A nanobody at the strand and helix surface of PhnG

The starting design is a nanobody that sits against PhnG, a protein of the bacterial phosphonate C-P lyase system, chiefly through its CDR2 loop. All structures and effects on binding described here are computed, not measured.

Target sequence: MSAANQTTLTASQLARQHWLGVLAKVPAEQLQQQWAALDLTPDYQLIRPPEIGLTMVRARVGGSGQPFNMAEMTITRCAIRLTSGTLGVSYVAGRDKRKALTVALADALLQEDTDQQLQQQLVVPLEASLQAAADARAADASQTKVDFFTLVRGEDE

Starting nanobody, numbered sequentially along the chain: QVQLVETGGGLVQAGGSLRLSCAASGNISSFAEIGWYRQAPGKQRELVAAILIGLGKYYADSVQGRFTISRDNAKNAVYLQMNSLTPEDTAVYFCNADDDDGLFDEPEQPYWGQGTQVTVSS

A model of the two together, with the target as the first chain:
């Protein structure tokens, strides 16, 4: 992506980029729990029903050599239009059609979220959950370092 | 088995309104999808509107903004409010339920009512 494309994004486009990233990354079960708690009943048309497809990922042995493997990554896409006319889209890893539809609906509703209520009730908690999971992984790695260092010292004593 | 019974059809002038009701003998809240289809003479049955559990309601383009689907779990019923009717809306309207958990996949055990006639005169 060229730097010019990124420097031309509006604040609303950057916010959309952000919530699409959060919604795509969160585990499906957690997304569905948070979504269900909001008891939303949007009215919409399906522009693109959830569709499972493949994209190609190439890898190189050792990072320097010829591509050895062609990896296929499953993706699911969805597009909806709310009765207001707002288009919501999703592009999520895996084959979870319900997650793809949920993300597309959330995307459309977030674009209409002028008082930021949906941002606060859906995106913020899910982002916090992603951060907590990342912090837990970092803490586990730090715990492992401490345990290794302690074990080496205990052996000397 | 679940039985679905449609009521509320009839004859109405263009620009008028009707409200269709679908009463279910089983627990309607357990279906993954429940909604309305219609079939005009000589045409294939087509989707009108549906409720997806937990994911709102979707509508055919031809009825968007004119029709509203709703559900009343306490009465175990689904409704279709039809406003601004035109002669092109003339059809037999069928209630449909599907307990298949796969969204937009081919239904495993669809249930259909017998239908109710809606006729819109010009």
């Amino acid at each position: 992506m060229s730097a010019a494309n990124q420097t031309t994004l509006t604040a609303s486009q950057l916010a959309r980029q952000h919530w699409l990233g959060v919604l795509a990354k969160v585990p499906a079960e957690q997304l569905q729990q948070q979504w269900a708690a909001l008891d939303l009943t949007p009215d919409y048309q399906l522009i693109r029903p959830p569709e499972i497809g493949l994209t190609m990922v190439r890898a190189r042995v050792g990072g320097s050599g010829q591509p050895f493997n062609m990896a296929e990554m499953t993706i699911t896409r969805c597009a909806i239009r709310l009765t207001s006319g707002t288009l919501g889209v999703s592009y999520v890893a895996g084959r979870d059609k319900r997650k793809a539809l949920t993300v597309a609906l959330a995307d459309a509703l977030l674009q209409e979220d002028t008082d930021q209520q949906l941002q606060q009730q859906l995106v913020v908690p899910l982002e916090a959950s992603l951060q907590a999971a990342a912090d837990a992984r970092a803490a586990d790695a730090s715990q492992t370092k401490v345990d290794f260092f302690t074990l080496v010292r205990g052996e000397d004593e | 088995q679940v039985q679905l019974v449609e009521t509320g059809g009839g004859l109405v002038q263009a620009g008028g309104s009707l409200r269709l009701s679908c009463a279910a003998s089983g627990n309607i809240s357990s279906f993954a999808e429940i909604g309305w289809y219609r079939q005009a003479p000589g045409k294939q049955r087509e989707l009108v509107a549906a409720i997806l559990i937990g994911l709102g309601k979707y509508y055919a383009d031809s009825v968007q903004g004119r029709f509203t689907i709703s559900r009343d779990n306490a009465k175990n019923a689904v409704y279709l409010q039809m406003n601004s009717l035109t002669p092109e809306d003339t059809a037999v309207y069928f209630c449909n339920a599907d307990d298949d958990d796969g969204l937009f996949d081919e239904p495993e055990q669809p249930y259909w009512g017998q239908g109710t006639q809606v006729t819109v005169s010009s």

The binder's Lys57 and Tyr59 pair backbone to backbone with the target's Pro42 and Tyr44, along a strand that Tyr58 also rests against. Binder Leu55 nestles among the target's helical Arg98, Leu101, Thr102 and Leu105, while Phe104 in CDR3 covers target Pro50 and Leu101. Each trial is compared with the parent, the best design up to that point.

The first trial evaluates L55Y and F104I, and this binder is predicted to bind far more weakly than the parent. No reliable pose emerges. Tyrosine may be too bulky for leucine's site against the target helix, and isoleucine may lack the reach of the Phe104 ring.

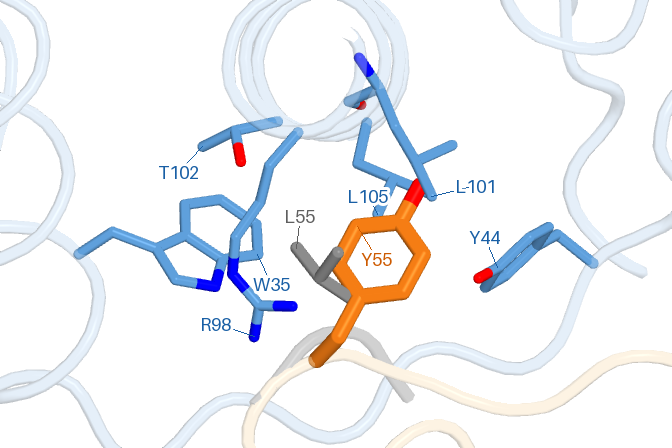
L55Y on the parent's pose near target Arg98, Leu101 and Leu105, with the old side chain gray, the new one orange and target residues blue. Here and below, any dashes link polar atoms that lie close in one sampled model; some don't hold up in repeat predictions, and the text doesn't count them.

For G54D with K57T, the computed change in binding is a large decrease, and the binder cannot be placed with confidence. Both CDR2 positions had made backbone hydrogen bonds, Gly54 to target Trp35 and Lys57 to Pro42 and Tyr44. New side chains could retain such bonds, so the contacts leave the loss unexplained.

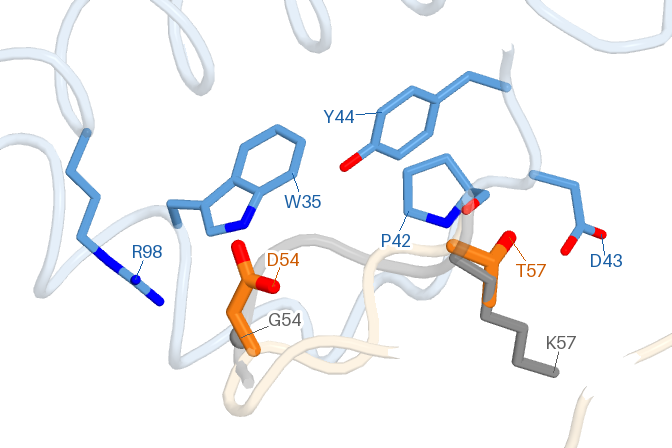
G54D and K57T on the parent's pose near target Trp35, Asp43 and Tyr44.

The predicted verdict on G56Y with Y59S is greatly reduced binding, without a dependable pose. Binder Gly56 lies close to target Thr41, Pro42 and Tyr44, where a ring may not fit. Serine also gives up the ring that Tyr59 laid against target Asp43.

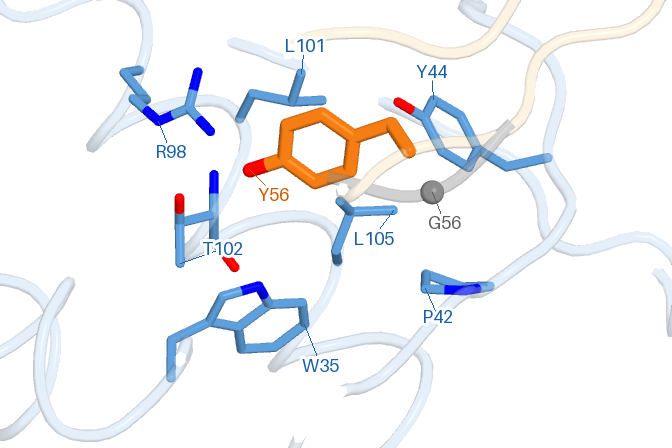
G56Y on the parent's pose near target Trp35, Pro42 and Tyr44.

After G54R and L55F, modelled binding to the target is much weaker and the placement uncertain. Two neighboring CDR2 residues grow at once, plausibly crowding the target around Trp35 and Leu105.

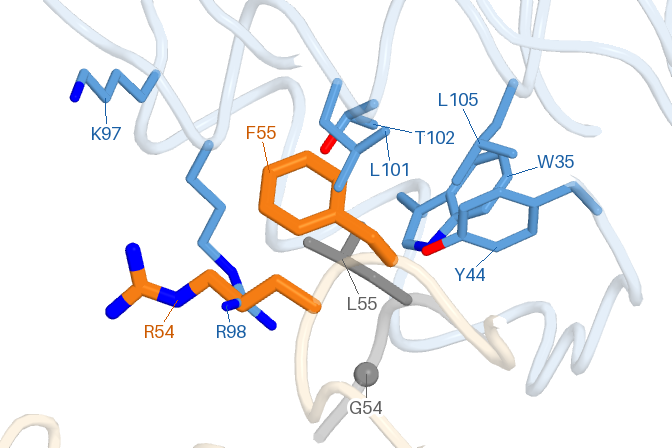
L55F and G54R on the parent's pose near target Trp35, Arg98 and Leu105.

Consider G54E, L55Y and D105W. Predicted affinity is sharply lowered, and no convincing complex forms. Binder Asp105 had no lasting target contact, so suspicion falls on CDR2. Every variant so far with a ring at 55 fares badly, though each carries other swaps.

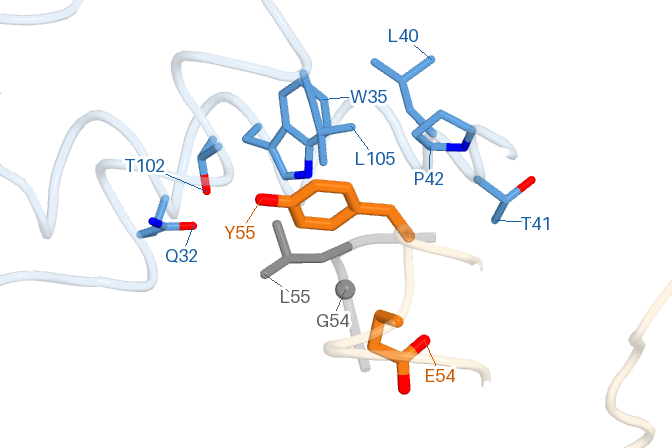
L55Y and G54E on the parent's pose near target Trp35, Thr102 and Leu105.

With A32N, K57R and G102N, the binder is predicted to bind more strongly than the parent. Arg57 keeps the backbone pairing and adds a salt bridge to target Asp43, which loses its hydrogen bond to binder Tyr59. Binder Tyr58 gains contact with target Gln45. Asn32 in CDR1 only grazes target Arg98, and Asn102 in CDR3 finds no steady partner. The salt bridge is the likeliest cause, though it is not isolated. This design becomes the parent.

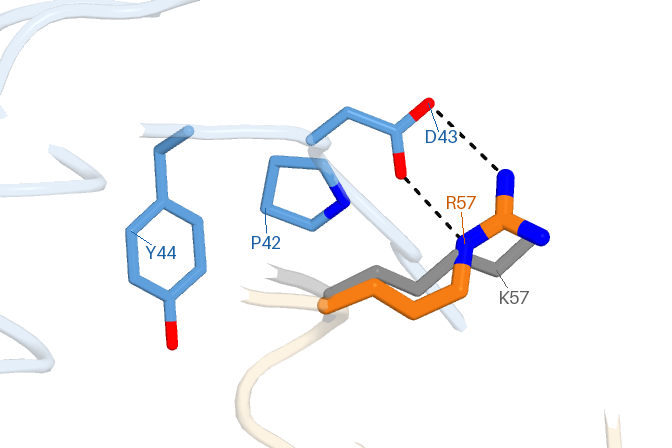
K57R beside target Pro42, Asp43 and Tyr44.

G56D, Y58H and D105V bring a large decrease in computed binding and leave the pose unresolved. Valine cannot make the salt bridge that binder Asp105 forms with target Lys97 in this parent. Histidine offers less nonpolar surface than Tyr58 did to target Tyr44, Gln45 and Leu46, and aspartate puts a charge where glycine needed little room.

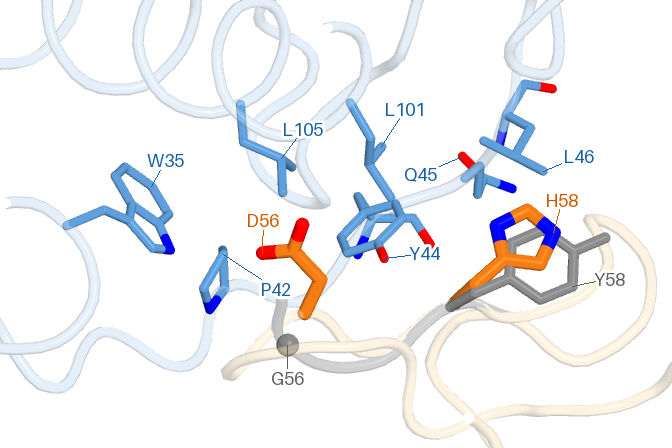
Y58H and G56D on the parent's pose near target Tyr44, Gln45 and Leu46.

On N32D with R57M, the modelled verdict is much poorer binding, with no trustworthy placement. Methionine cannot form a salt bridge with target Asp43, and any attraction between the new Asp32 and target Arg98 apparently fails to compensate.

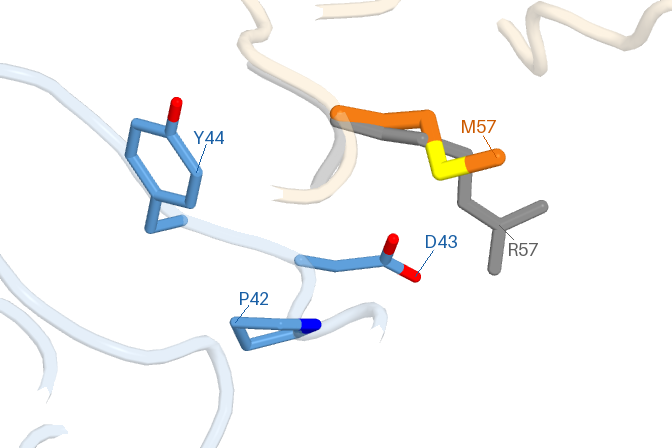
R57M beside target Pro42, Asp43 and Tyr44.

Predicted binding after L52W, R57Y and F104Q is severely reduced, and the pose is unreliable. Tryptophan adds bulk where binder Leu52 brushed target Tyr44 and Leu101, and tyrosine removes the charge facing Asp43. Glutamine sets a polar group against the greasy Leu46, Pro50 and Leu101. Any of these could be responsible.

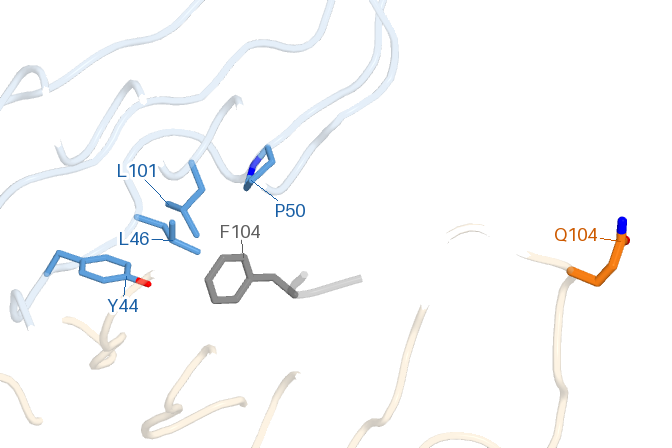
F104Q on the parent's pose near target Leu46, Pro50 and Leu101.

Take I53K with R57K. Relative to the parent, expected affinity is greatly lowered. The backbone bonds of both positions survive, but the salt bridge to target Asp43 disappears. Lysine lacked it in the starting design too, suggesting that arginine's longer, forked side chain matters. Lys53 still bonds to target Arg98, and its share in the loss is unclear.

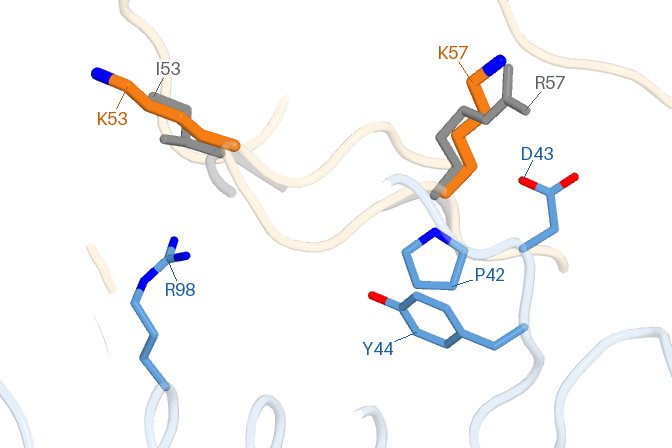
R57K and I53K beside target Asp43, Tyr44 and Arg98.

The next trial evaluates L52V and Q109Y, and this binder is predicted to bind more tightly. Val52 settles against target Leu101, which leucine only skimmed, and binder Phe104 gains contact with target Tyr44. Tyr109 in CDR3 has no persistent target contact, and binder Asp101 loses a salt bridge to target Arg98. The smaller valine may let the nonpolar surfaces close together. Both swaps are carried forward.

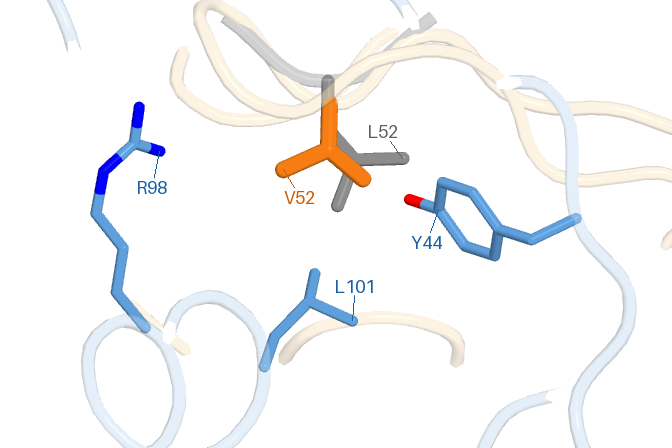
L52V beside target Tyr44, Arg98 and Leu101.

For I53R with G54N, the computed change in binding is an increase. Both positions keep their backbone hydrogen bonds, to target Arg98 and Trp35 respectively, and Arg53 even brings a like charge close to Arg98. The contacts do not explain the gain, but position 54 evidently need not be glycine. This design is the new parent.

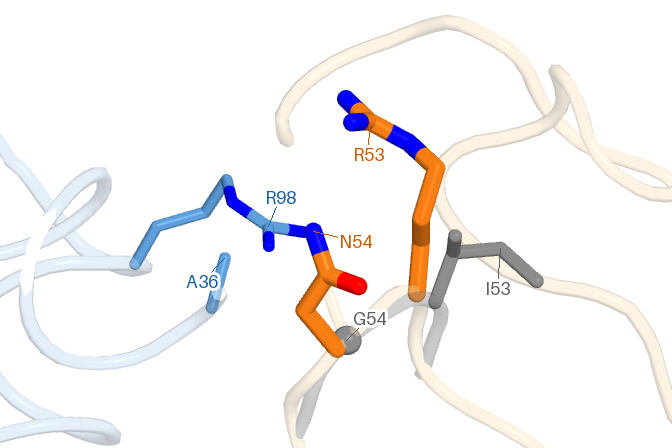
G54N and I53R beside target Ala36 and Arg98.

The predicted verdict on N102W with F104I is reduced binding. Trp102 leans on target Lys97, which asparagine hardly reached, but Ile104 loses the hold that phenylalanine had on target Tyr44, Leu46, Pro50 and Leu101. The lost hydrophobic packing probably outweighs the new contact.

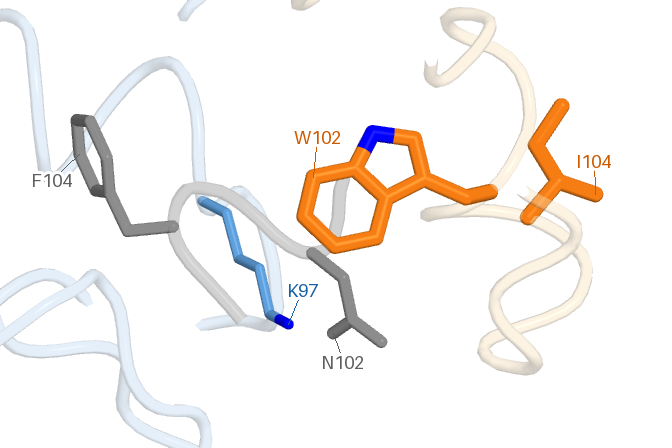
F104I and N102W near target Lys97, with the parent laid onto the variant's pose.

After R57Y and Y59I, modelled binding is weaker. Backbone pairing with the target strand persists. Tyr57 still lies against target Asp43 but forms no salt bridge, and Ile59 loses the side-chain contact that tyrosine made with the same residue. Both swaps thus loosen the grip on Asp43, a likely reason for the decline.

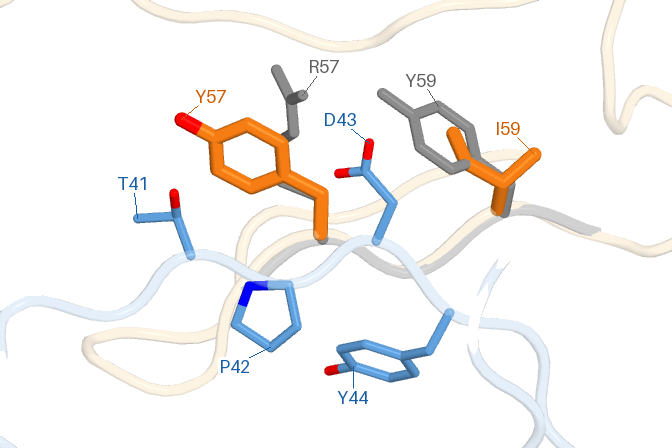
R57Y and Y59I beside target Pro42, Asp43 and Tyr44.

Consider V52A, R53F and F104Y. Predicted affinity falls steeply, and no credible pose is found. Alanine may leave a gap near target Leu101, while tyrosine may bury a hydroxyl in the largely nonpolar patch that Phe104 covered. The effect of a ring at 53, beside target Arg98, cannot be separated from these.

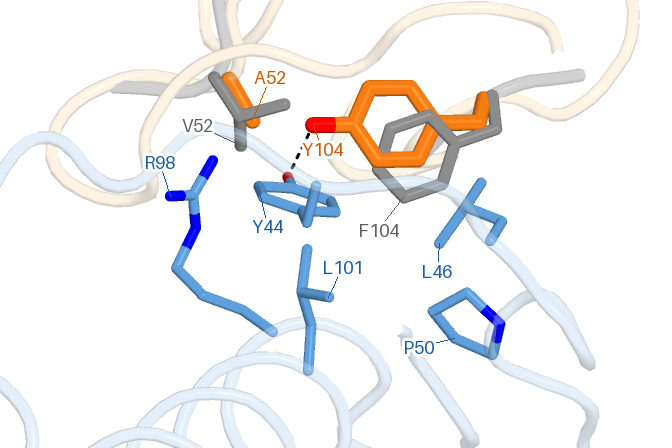
F104Y and V52A near target Tyr44, Leu46, Pro50 and Leu101.

The best design overall carries A32N, L52V, I53R, G54N, K57R, G102N and Q109Y. It is predicted to bind far better than the start, with a confidently modelled interface.

Final nanobody: QVQLVETGGGLVQAGGSLRLSCAASGNISSFNEIGWYRQAPGKQRELVAAIVRNLGRYYADSVQGRFTISRDNAKNAVYLQMNSLTPEDTAVYFCNADDDDNLFDEPEYPYWGQGTQVTVSS

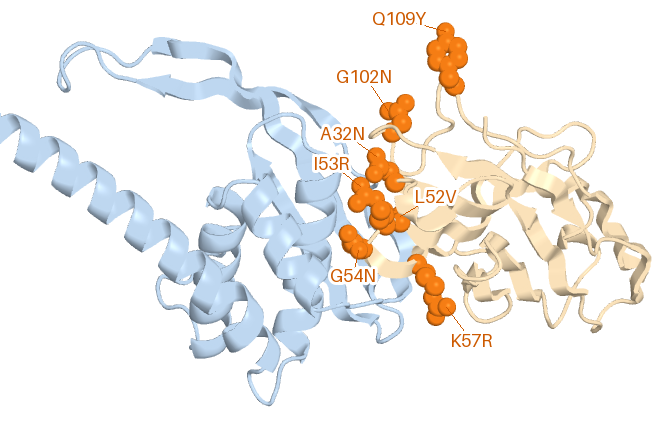
The final complex, with the target pale blue, the binder pale orange and side chains that differ from the start as orange spheres.

For this target, the predictions favor a CDR2 whose backbone pairs with Pro42 and Tyr44 through positions 57 and 59. They favor arginine at 57 for target Asp43, with tyrosines at 58 and 59 lying along the strand. The target's nonpolar surface around Leu101 suits binder Val52, Leu55, Leu103 and Phe104. Binder Arg53 and Asn54 hold target Arg98 and Trp35 through backbone bonds. Further polar contacts join binder Asp105 to target Lys97, and framework Asp61 and Gln64 to target Gln45.

The predictions disfavor rings at 55 and replacements for Gly56, Arg57 or Phe104. Because every trial combines swaps, these preferences remain inferences, best supported at 57 and 104, where several different replacements accompany weaker predicted binding.